# Editing a nanobody against a DUF4352 protein

The target is a DUF4352 domain-containing protein from a Sphingobacteriaceae bacterium.

Target sequence: MIPDSVTFSNHKVVLSIKNIKAKDVFNQPENDTSIEITYNLEVTNNDTINGKYIFINPKNFRLVLDNHHKLTHAFYNASGADPQSTTTSVGNIFNLPAKTKPVALDLFFADSVARVKINFK

Starting nanobody, the first baseline (both chains numbered sequentially): EVQLVESGGGLVQAGGSLRLFCAASGFTVSSYLVAWLRQAPGKRREWVALINPDGSINYADSVKDRFTISRDNAKNTVSLQMNSLKPEDTAIYFCAREGRPFGLLWGQGTQVTVSS

The two are predicted to dock like this:
Amino acid sequence: MIPDSVTFSNHKVVLSIKNIKAKDVFNQPENDTSIEITYNLEVTNNDTINGKYIFINPKNFRLVLDNHHKLTHAFYNASGADPQSTTTSVGNIFNLPAKTKPVALDLFFADSVARVKINFK
Amino acid sequence: EVQLVESGGGLVQAGGSLRLFCAASGFTVSSYLVAWLRQAPGKRREWVALINPDGSINYADSVKDRFTISRDNAKNTVSLQMNSLKPEDTAIYFCAREGRPFGLLWGQGTQVTVSS
Repeated sequence: MIPDSVTFSNHKVVLSIKNIKAKDVFNQPENDTSIEITYNLEVTNNDTINGKYIFINPKNFRLVLDNHHKLTHAFYNASGADPQSTTTSVGNIFNLPAKTKPVALDLFFADSVARVKINFK
Repeated sequence: EVQLVESGGGLVQAGGSLRLFCAASGFTVSSYLVAWLRQAPGKRREWVALINPDGSINYADSVKDRFTISRDNAKNTVSLQMNSLKPEDTAIYFCAREGRPFGLLWGQGTQVTVSS
């Protein structure tokens, strides 16, 4: 499943969620299964060549679950892009409770939030 | 007048250590995200380490377990301890604060050169 991208700052900033994957993790003491979600964050800076560097700290991104709860990352990597370039960060991870599904990711930039839907095939 | 002034750069042999300092003025380091980034010749800028206002810390994979970011609120400084340095760590190192509405406020940078 490849989620859509979102834009900020009059389309100068495009954040794209790529390579989203889900993996079941069996938890021995609890005798249940949790879900590890990984994704790559692609940051595109469409500003002019003399524009500003865009730095993205995904600490405040939230994974929205089918039960309407929102999760913080288990692990995340910052990234950034010079004007007229795209940078991808890897290794962004959420750990989900058993029997839940991710439905969306809330992305934050410059005091704005945008929601990217997550559709599993 | 927000300013960030880096110091502590220099020449060091591979396997060695350096400690970088970032002196902040015009803002309180504990109130903003502060990051170290670096840029090697001909390369894009890359982030290295960050510390959030709440004190949580994140590192790029390439420096994890070798570099340590810390913050001294009394001196209003942020430091980067760099151990086990490699030639690939050669770069200009920048201290930066998160900007509003976006971007980073940069210091002038300090050169770190790791000889083989």

All structures and binding effects here are model predictions, and experiments might show otherwise.

## Serine 56 to aspartate, phenylalanine 102 to serine, glycine 103 to aspartate

Problem: Binder Ser56 (CDR2) grazes target Lys59. In CDR3, Phe102 packs against target Ile54 and Phe109, and Gly103 brushes Tyr53. Would this candidate be predicted to bind less well than the baseline?

Solution: No, better, and it becomes the baseline. Asp56 forms a salt bridge with target Lys59 and a hydrogen bond with Tyr76, while Asp103 pairs with Lys52. These charge pairs probably outweigh Ser102 retaining only Phe109.

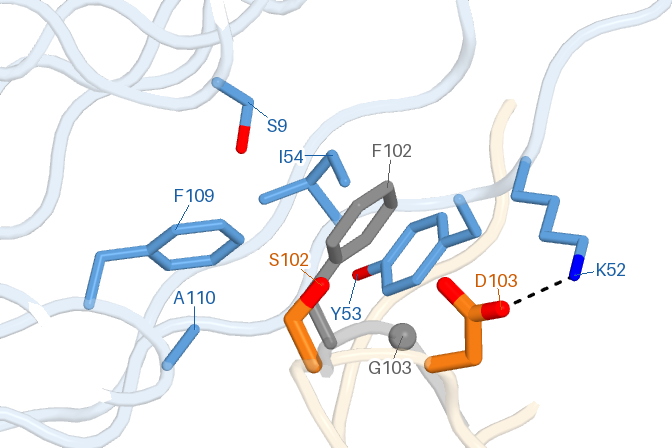
Phenylalanine 102 to serine and glycine 103 to aspartate near target Lys52, Ile54 and Phe109, with old side chains gray, new ones orange and target residues blue. In every panel, a dashed line is a polar contact in that particular model; the description keeps to bonds found in a majority of the models.

## Leucine 50 to valine, aspartate 56 to asparagine

Problem: In CDR2, Leu50 rests on target Phe55, and Asp56 engages Lys59 and Tyr76. Explain the predicted effect on binding.

Solution: The edits impair it. Val50 hardly reaches target Phe55, and neutral Asn56 keeps Tyr76 but loses the salt bridge. Either loss could be responsible.

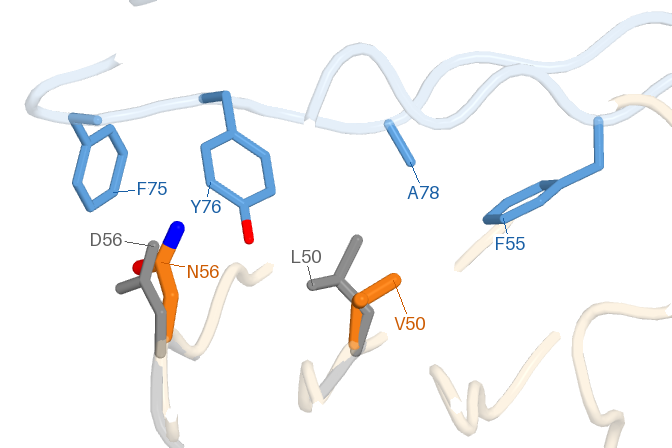
Both edits near target Phe55 and Tyr76, with the old binder overlaid on the new pose.

## Leucine 33 to valine, leucine 104 to isoleucine

Problem: Leu33 (CDR1) contacts target Phe55 and Asn57, and Leu104 (CDR3) contacts Tyr53 and Phe55. Is this candidate predicted to at least match the baseline?

Solution: No, it falls short. Val33 only grazes target Asn57, and Ile104 loses Tyr53. Leucine's shape may reach these aromatic rings better.

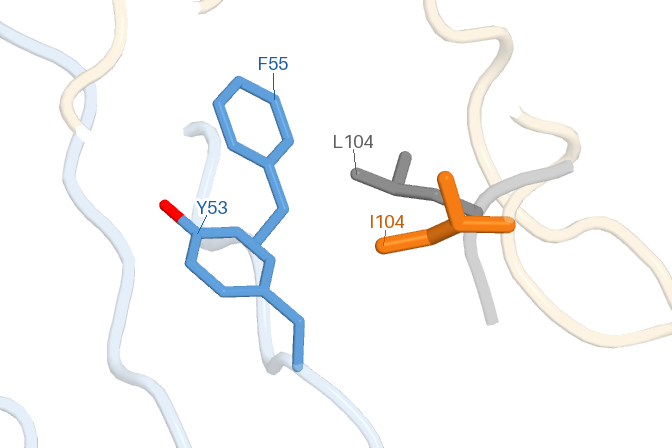
Leucine 104 to isoleucine near target Tyr53 and Phe55.

## Asparagine 52 to tryptophan, serine 102 to valine

Problem: Asn52 (CDR2) hydrogen-bonds to target Asn57 and Tyr76 and touches Lys59. Ser102 meets target Phe109. Do the edits reduce predicted affinity?

Solution: Yes, it seems to drop sharply, and no reliable complex emerges. Tryptophan may crowd this polar site, though valine could contribute.

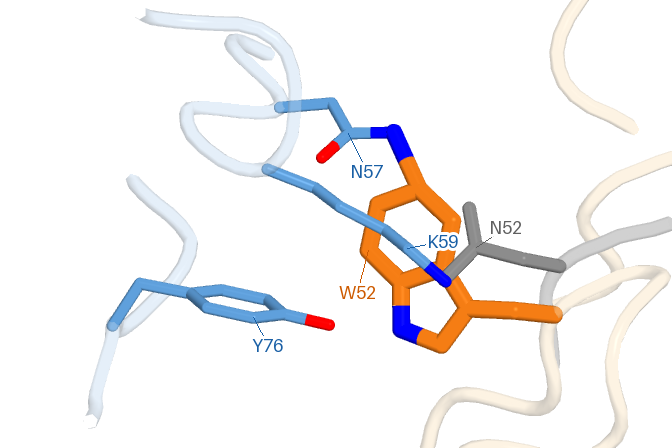
Asparagine 52 to tryptophan near target Asn57, Lys59 and Tyr76.

## Arginine 100 to serine

Problem: Arg100 (CDR3) forms a salt bridge with target Asp111. Would this candidate be expected to bind less well?

Solution: No, about as well, and the baseline stays. Ser100 makes no lasting contact, so the bridge apparently adds little.

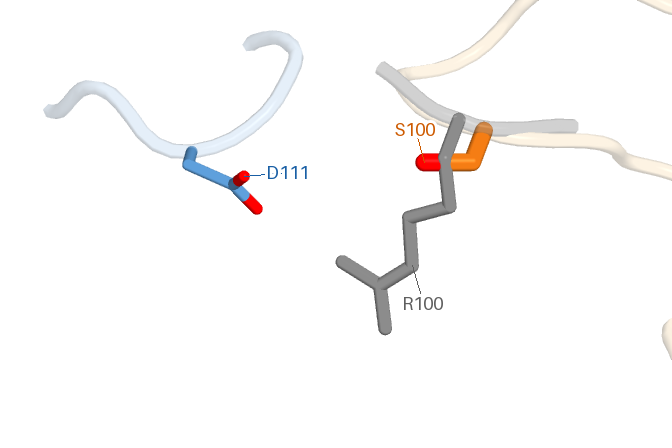
Arginine 100 to serine near target Asp111.

## Leucine 50 to isoleucine, tyrosine 59 to asparagine, leucine 104 to threonine

Problem: Both leucines contact target Phe55, and Leu104 also meets Tyr53. Binder Tyr59 (CDR2) skims target Asn77. Explain the predicted effect on binding.

Solution: The edits severely impair it, leaving the binder's placement uncertain. Disturbed packing around target Phe55 is plausible, but no edit is isolated.

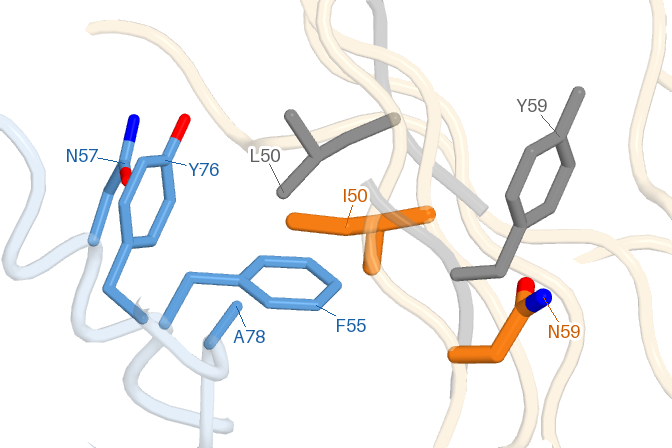
Leucine 50 to isoleucine and tyrosine 59 to asparagine near target Phe55 and Tyr76.

## Leucine 104 to tryptophan

Problem: Leu104 lies against target Tyr53 and Phe55. Does this candidate equal or beat the baseline's predicted binding?

Solution: No, it falls short. Trp104 keeps target Phe55 but loses Tyr53, suggesting that fit matters more than hydrophobic bulk.

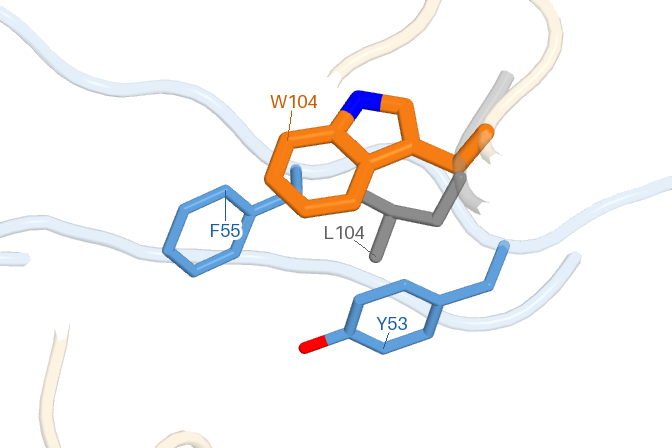
Leucine 104 to tryptophan near target Tyr53 and Phe55.

## Aspartate 54 to tryptophan, aspartate 56 to glutamate, tyrosine 59 to asparagine

Problem: Both CDR2 aspartates pair with target Lys59, Asp56 also bonds to Tyr76, and binder Tyr59 grazes target Asn77. Do the edits reduce computed affinity?

Solution: Yes, it seems to fall steeply, with no trustworthy pose. Removing one acid and lengthening the other may disrupt the charge pairing.

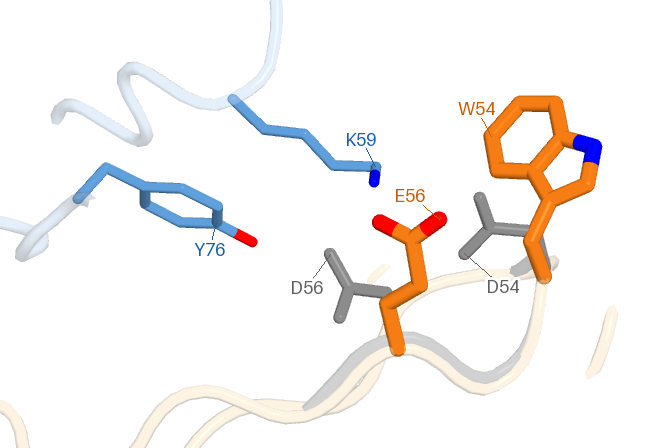
Aspartate 54 to tryptophan and aspartate 56 to glutamate near target Lys59 and Tyr76, overlaid on the baseline's pose.

## Asparagine 52 to glycine, serine 102 to aspartate

Problem: Asn52 contacts target Asn57, Lys59 and Tyr76, and Ser102 touches Phe109. Would this candidate be predicted to bind less well?

Solution: No, about as well, so the baseline stands. Gly52 has no stable contacts, while Asp102 still touches target Phe109. Asparagine's hydrogen bonds seem dispensable, unless the other edit compensates.

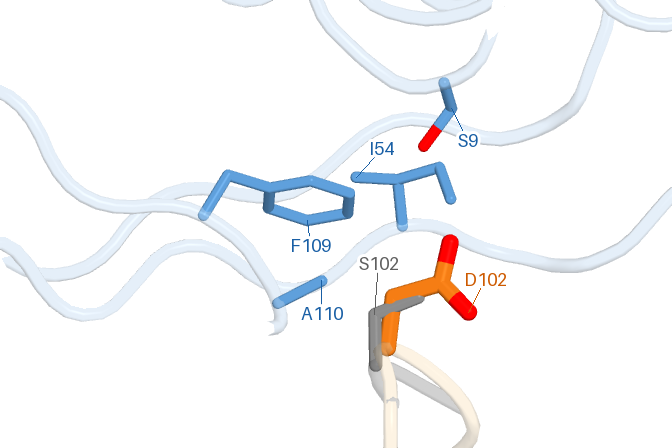
Serine 102 to aspartate near target Ile54 and Phe109.

## Asparagine 52 to aspartate

Problem: Asn52 touches target Lys59 and hydrogen-bonds to Asn57 and Tyr76. Explain the predicted effect on binding.

Solution: The edit enhances it and is carried forward. Asp52 trades those hydrogen bonds for a salt bridge with target Lys59, joining binder Asp54 and Asp56. Adding charge at nearly the same size probably explains the gain.

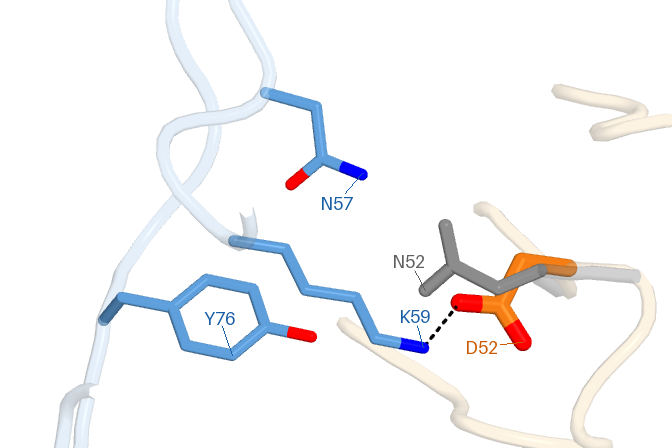
Asparagine 52 to aspartate near target Asn57, Lys59 and Tyr76.

## Proline 101 to leucine, serine 102 to phenylalanine

Problem: In CDR3, Pro101 touches target Ala110, and Ser102 touches Phe109 and Ala110. Does this candidate at least match the baseline's predicted binding?

Solution: Yes, it surpasses the baseline and replaces it. Leu101 packs against target Phe109. The restored Phe102 nestles among target Phe8, Val13, Ile54, Ile56 and Phe109, and its backbone hydrogen-bonds to that of Phe55. It reaches more of this hydrophobic pocket than it did originally, perhaps because rigid proline is gone.

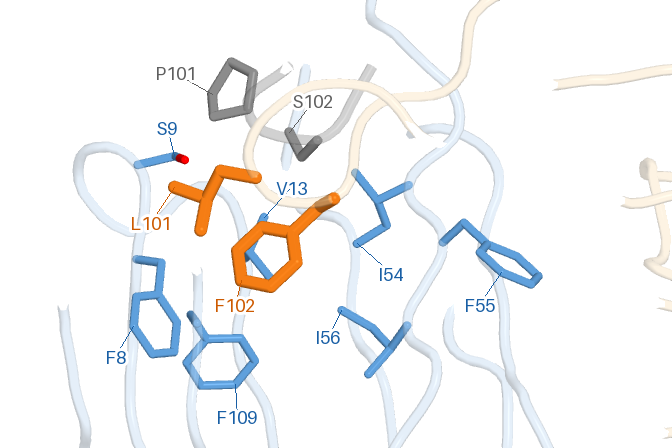
Both edits near target Phe8, Val13, Ile54, Ile56 and Phe109.

## Asparagine 58 to tyrosine, phenylalanine 102 to aspartate, leucine 104 to valine

Problem: Asn58 (CDR2) hydrogen-bonds to target Tyr76's backbone, Phe102 fills the pocket, and Leu104 contacts target Tyr53 and Phe55. Do the edits reduce predicted affinity?

Solution: Yes, it seems to plummet, and no dependable pose remains. Burying a charge would be costly, but either other edit could be responsible.

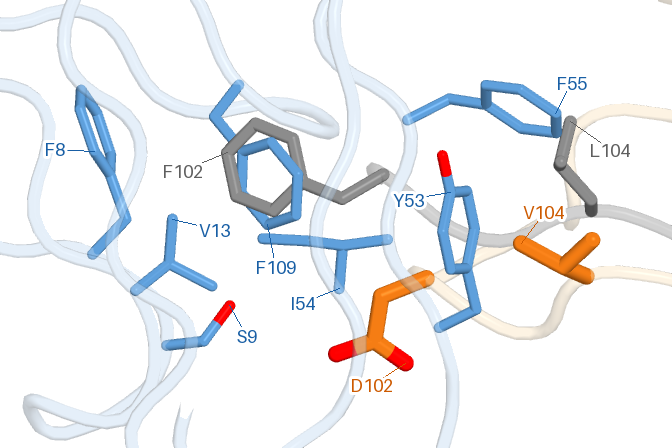
Phenylalanine 102 to aspartate and leucine 104 to valine near target Tyr53, Phe55 and Phe109.

## Aspartate 54 to isoleucine, leucine 101 to alanine

Problem: Asp54 pairs with target Lys59, and Leu101 rests on Phe109. Would this candidate be expected to bind less well?

Solution: Yes, less well. Ile54 merely brushes target Lys59, and Ala101 makes no consistent contact. Lost charge and lost packing may both matter.

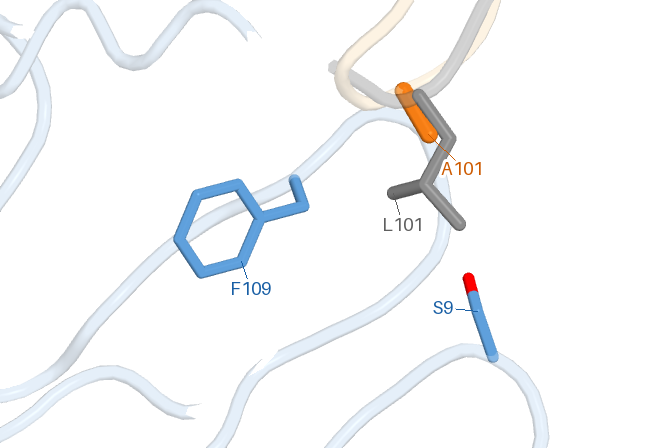
Leucine 101 to alanine near target Phe109.

## Leucine 104 to valine

Problem: Leu104 spans target Tyr53 and Phe55. Explain the predicted effect on binding.

Solution: This edit alone severely impairs it, leaving no credible pose. Valine may be too short, but length cannot be everything, since larger tryptophan also fares worse than leucine.

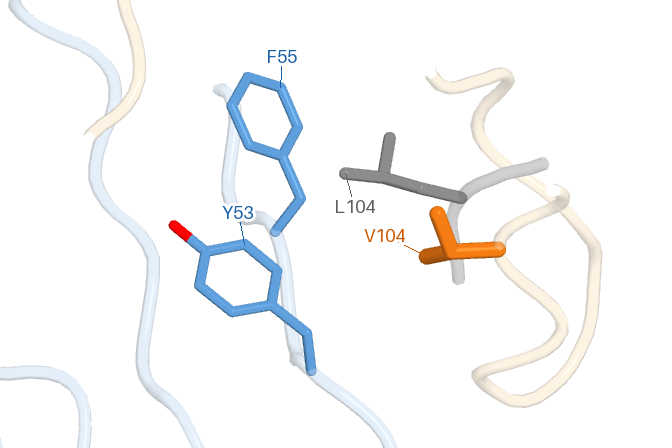
Leucine 104 to valine near target Tyr53 and Phe55.

## Aspartate 56 to phenylalanine, leucine 101 to alanine, phenylalanine 102 to methionine

Problem: Asp56 pairs with target Lys59, Leu101 meets Phe109, and Phe102 occupies the pocket. Is this candidate predicted to bind at least as well?

Solution: No, it falls short. Phe56 swaps the salt bridge for packing against target Phe75 and Tyr76. Met102 keeps most pocket contacts, but neither it nor Ala101 reaches target Phe109. Any of these losses could count.

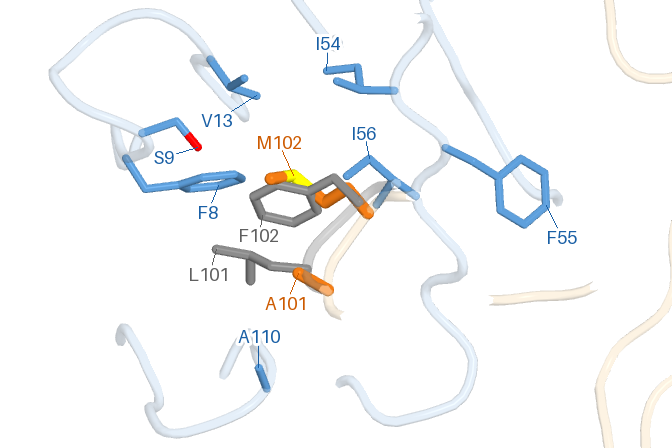
Leucine 101 to alanine and phenylalanine 102 to methionine near target Phe8, Ile54 and Ile56.

## Tyrosine 59 to phenylalanine, leucine 101 to proline

Problem: Binder Tyr59 skims target Asn77, and Leu101 contacts Phe109. Do the edits reduce modelled affinity?

Solution: Yes, it seems to decrease. Phe59 still skims target Asn77, while Pro101 shifts to Ala110. Binder Phe102 loses target Phe8, Val13 and its backbone bond to Phe55. It keeps these beside Ala101, suggesting that proline holds the loop back.

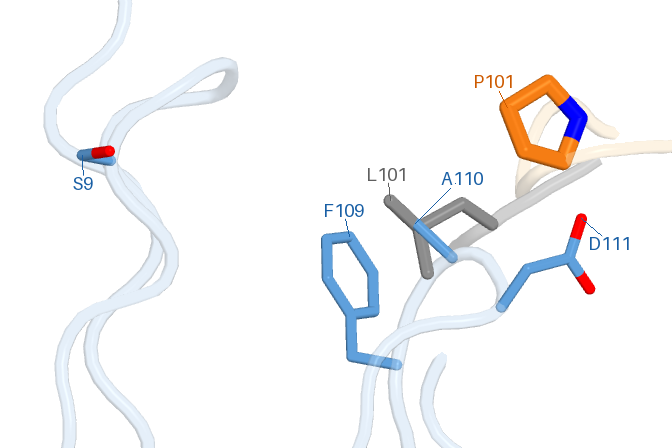
Leucine 101 to proline near target Phe109 and Ala110.

## Leucine 33 to phenylalanine, aspartate 56 to glutamine

Problem: Leu33 contacts target Phe55 and Asn57, and Asp56 pairs with Lys59. Would this candidate be predicted to bind less well?

Solution: Yes, less well. Phe33 keeps leucine's partners, while Gln56 bonds to target Tyr76 instead of Lys59. The missing charge is the likelier cause.

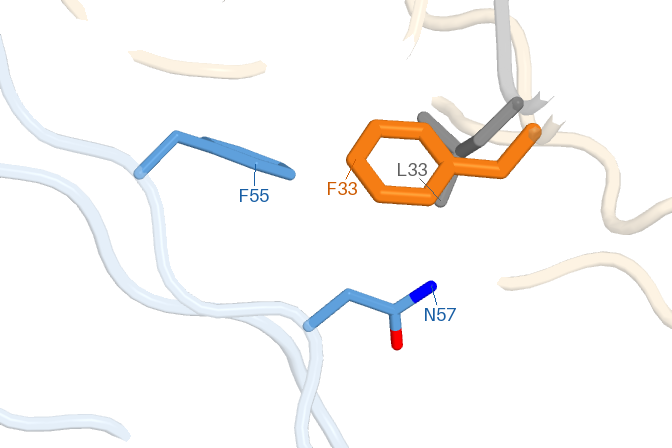
Leucine 33 to phenylalanine near target Phe55 and Asn57.

## Aspartate 52 to glutamine, aspartate 56 to serine

Problem: Both aspartates form salt bridges with target Lys59. Explain the predicted effect on binding.

Solution: The edits impair it. Gln52 hydrogen-bonds to target Asn57 and Tyr76 and touches Lys59, which Ser56 only grazes. Neutral contacts apparently cannot replace the charge pairs.

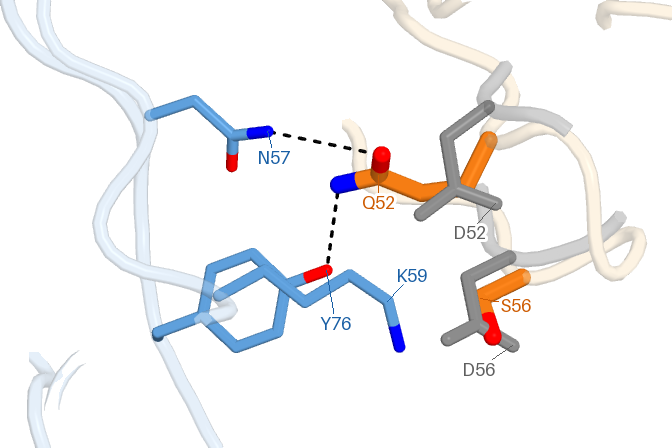
Both edits near target Asn57, Lys59 and Tyr76.

## What this target wants

The best design carries asparagine 52 to aspartate, serine 56 to aspartate, proline 101 to leucine and glycine 103 to aspartate. It is predicted to bind far better than the start, with a confidently modelled interface.

Final sequence: EVQLVESGGGLVQAGGSLRLFCAASGFTVSSYLVAWLRQAPGKRREWVALIDPDGDINYADSVKDRFTISRDNAKNTVSLQMNSLKPEDTAIYFCAREGRLFDLLWGQGTQVTVSS

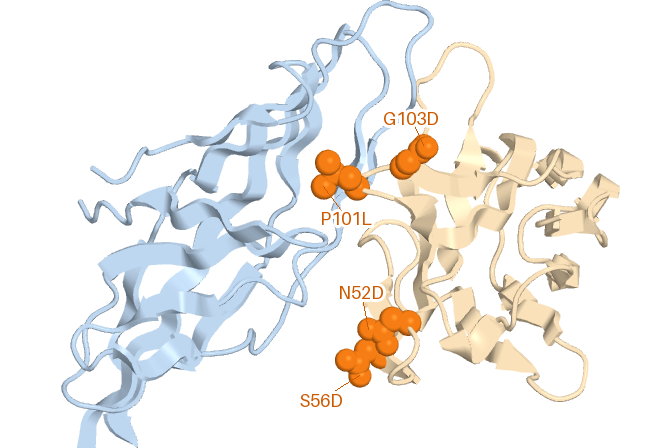
The final complex, with the target pale blue, the binder pale orange and changed side chains as orange spheres.

The predictions favor aspartates at binder positions 52, 54 and 56 around target Lys59, and at 103 facing Lys52, though that edit is never tried alone. They favor phenylalanine at binder 102 in the hydrophobic pocket, with leucine at 101 against target Phe109. Binder leucines at 33, 50 and especially 104 suit the aromatic surface of target Tyr53 and Phe55. Framework Leu37, Arg45, Trp47 and Trp106, all unedited, also pack there.

The predictions argue against neutralizing the CDR2 aspartates, placing proline at binder 101, or giving 104 a shorter, bulkier or differently branched side chain.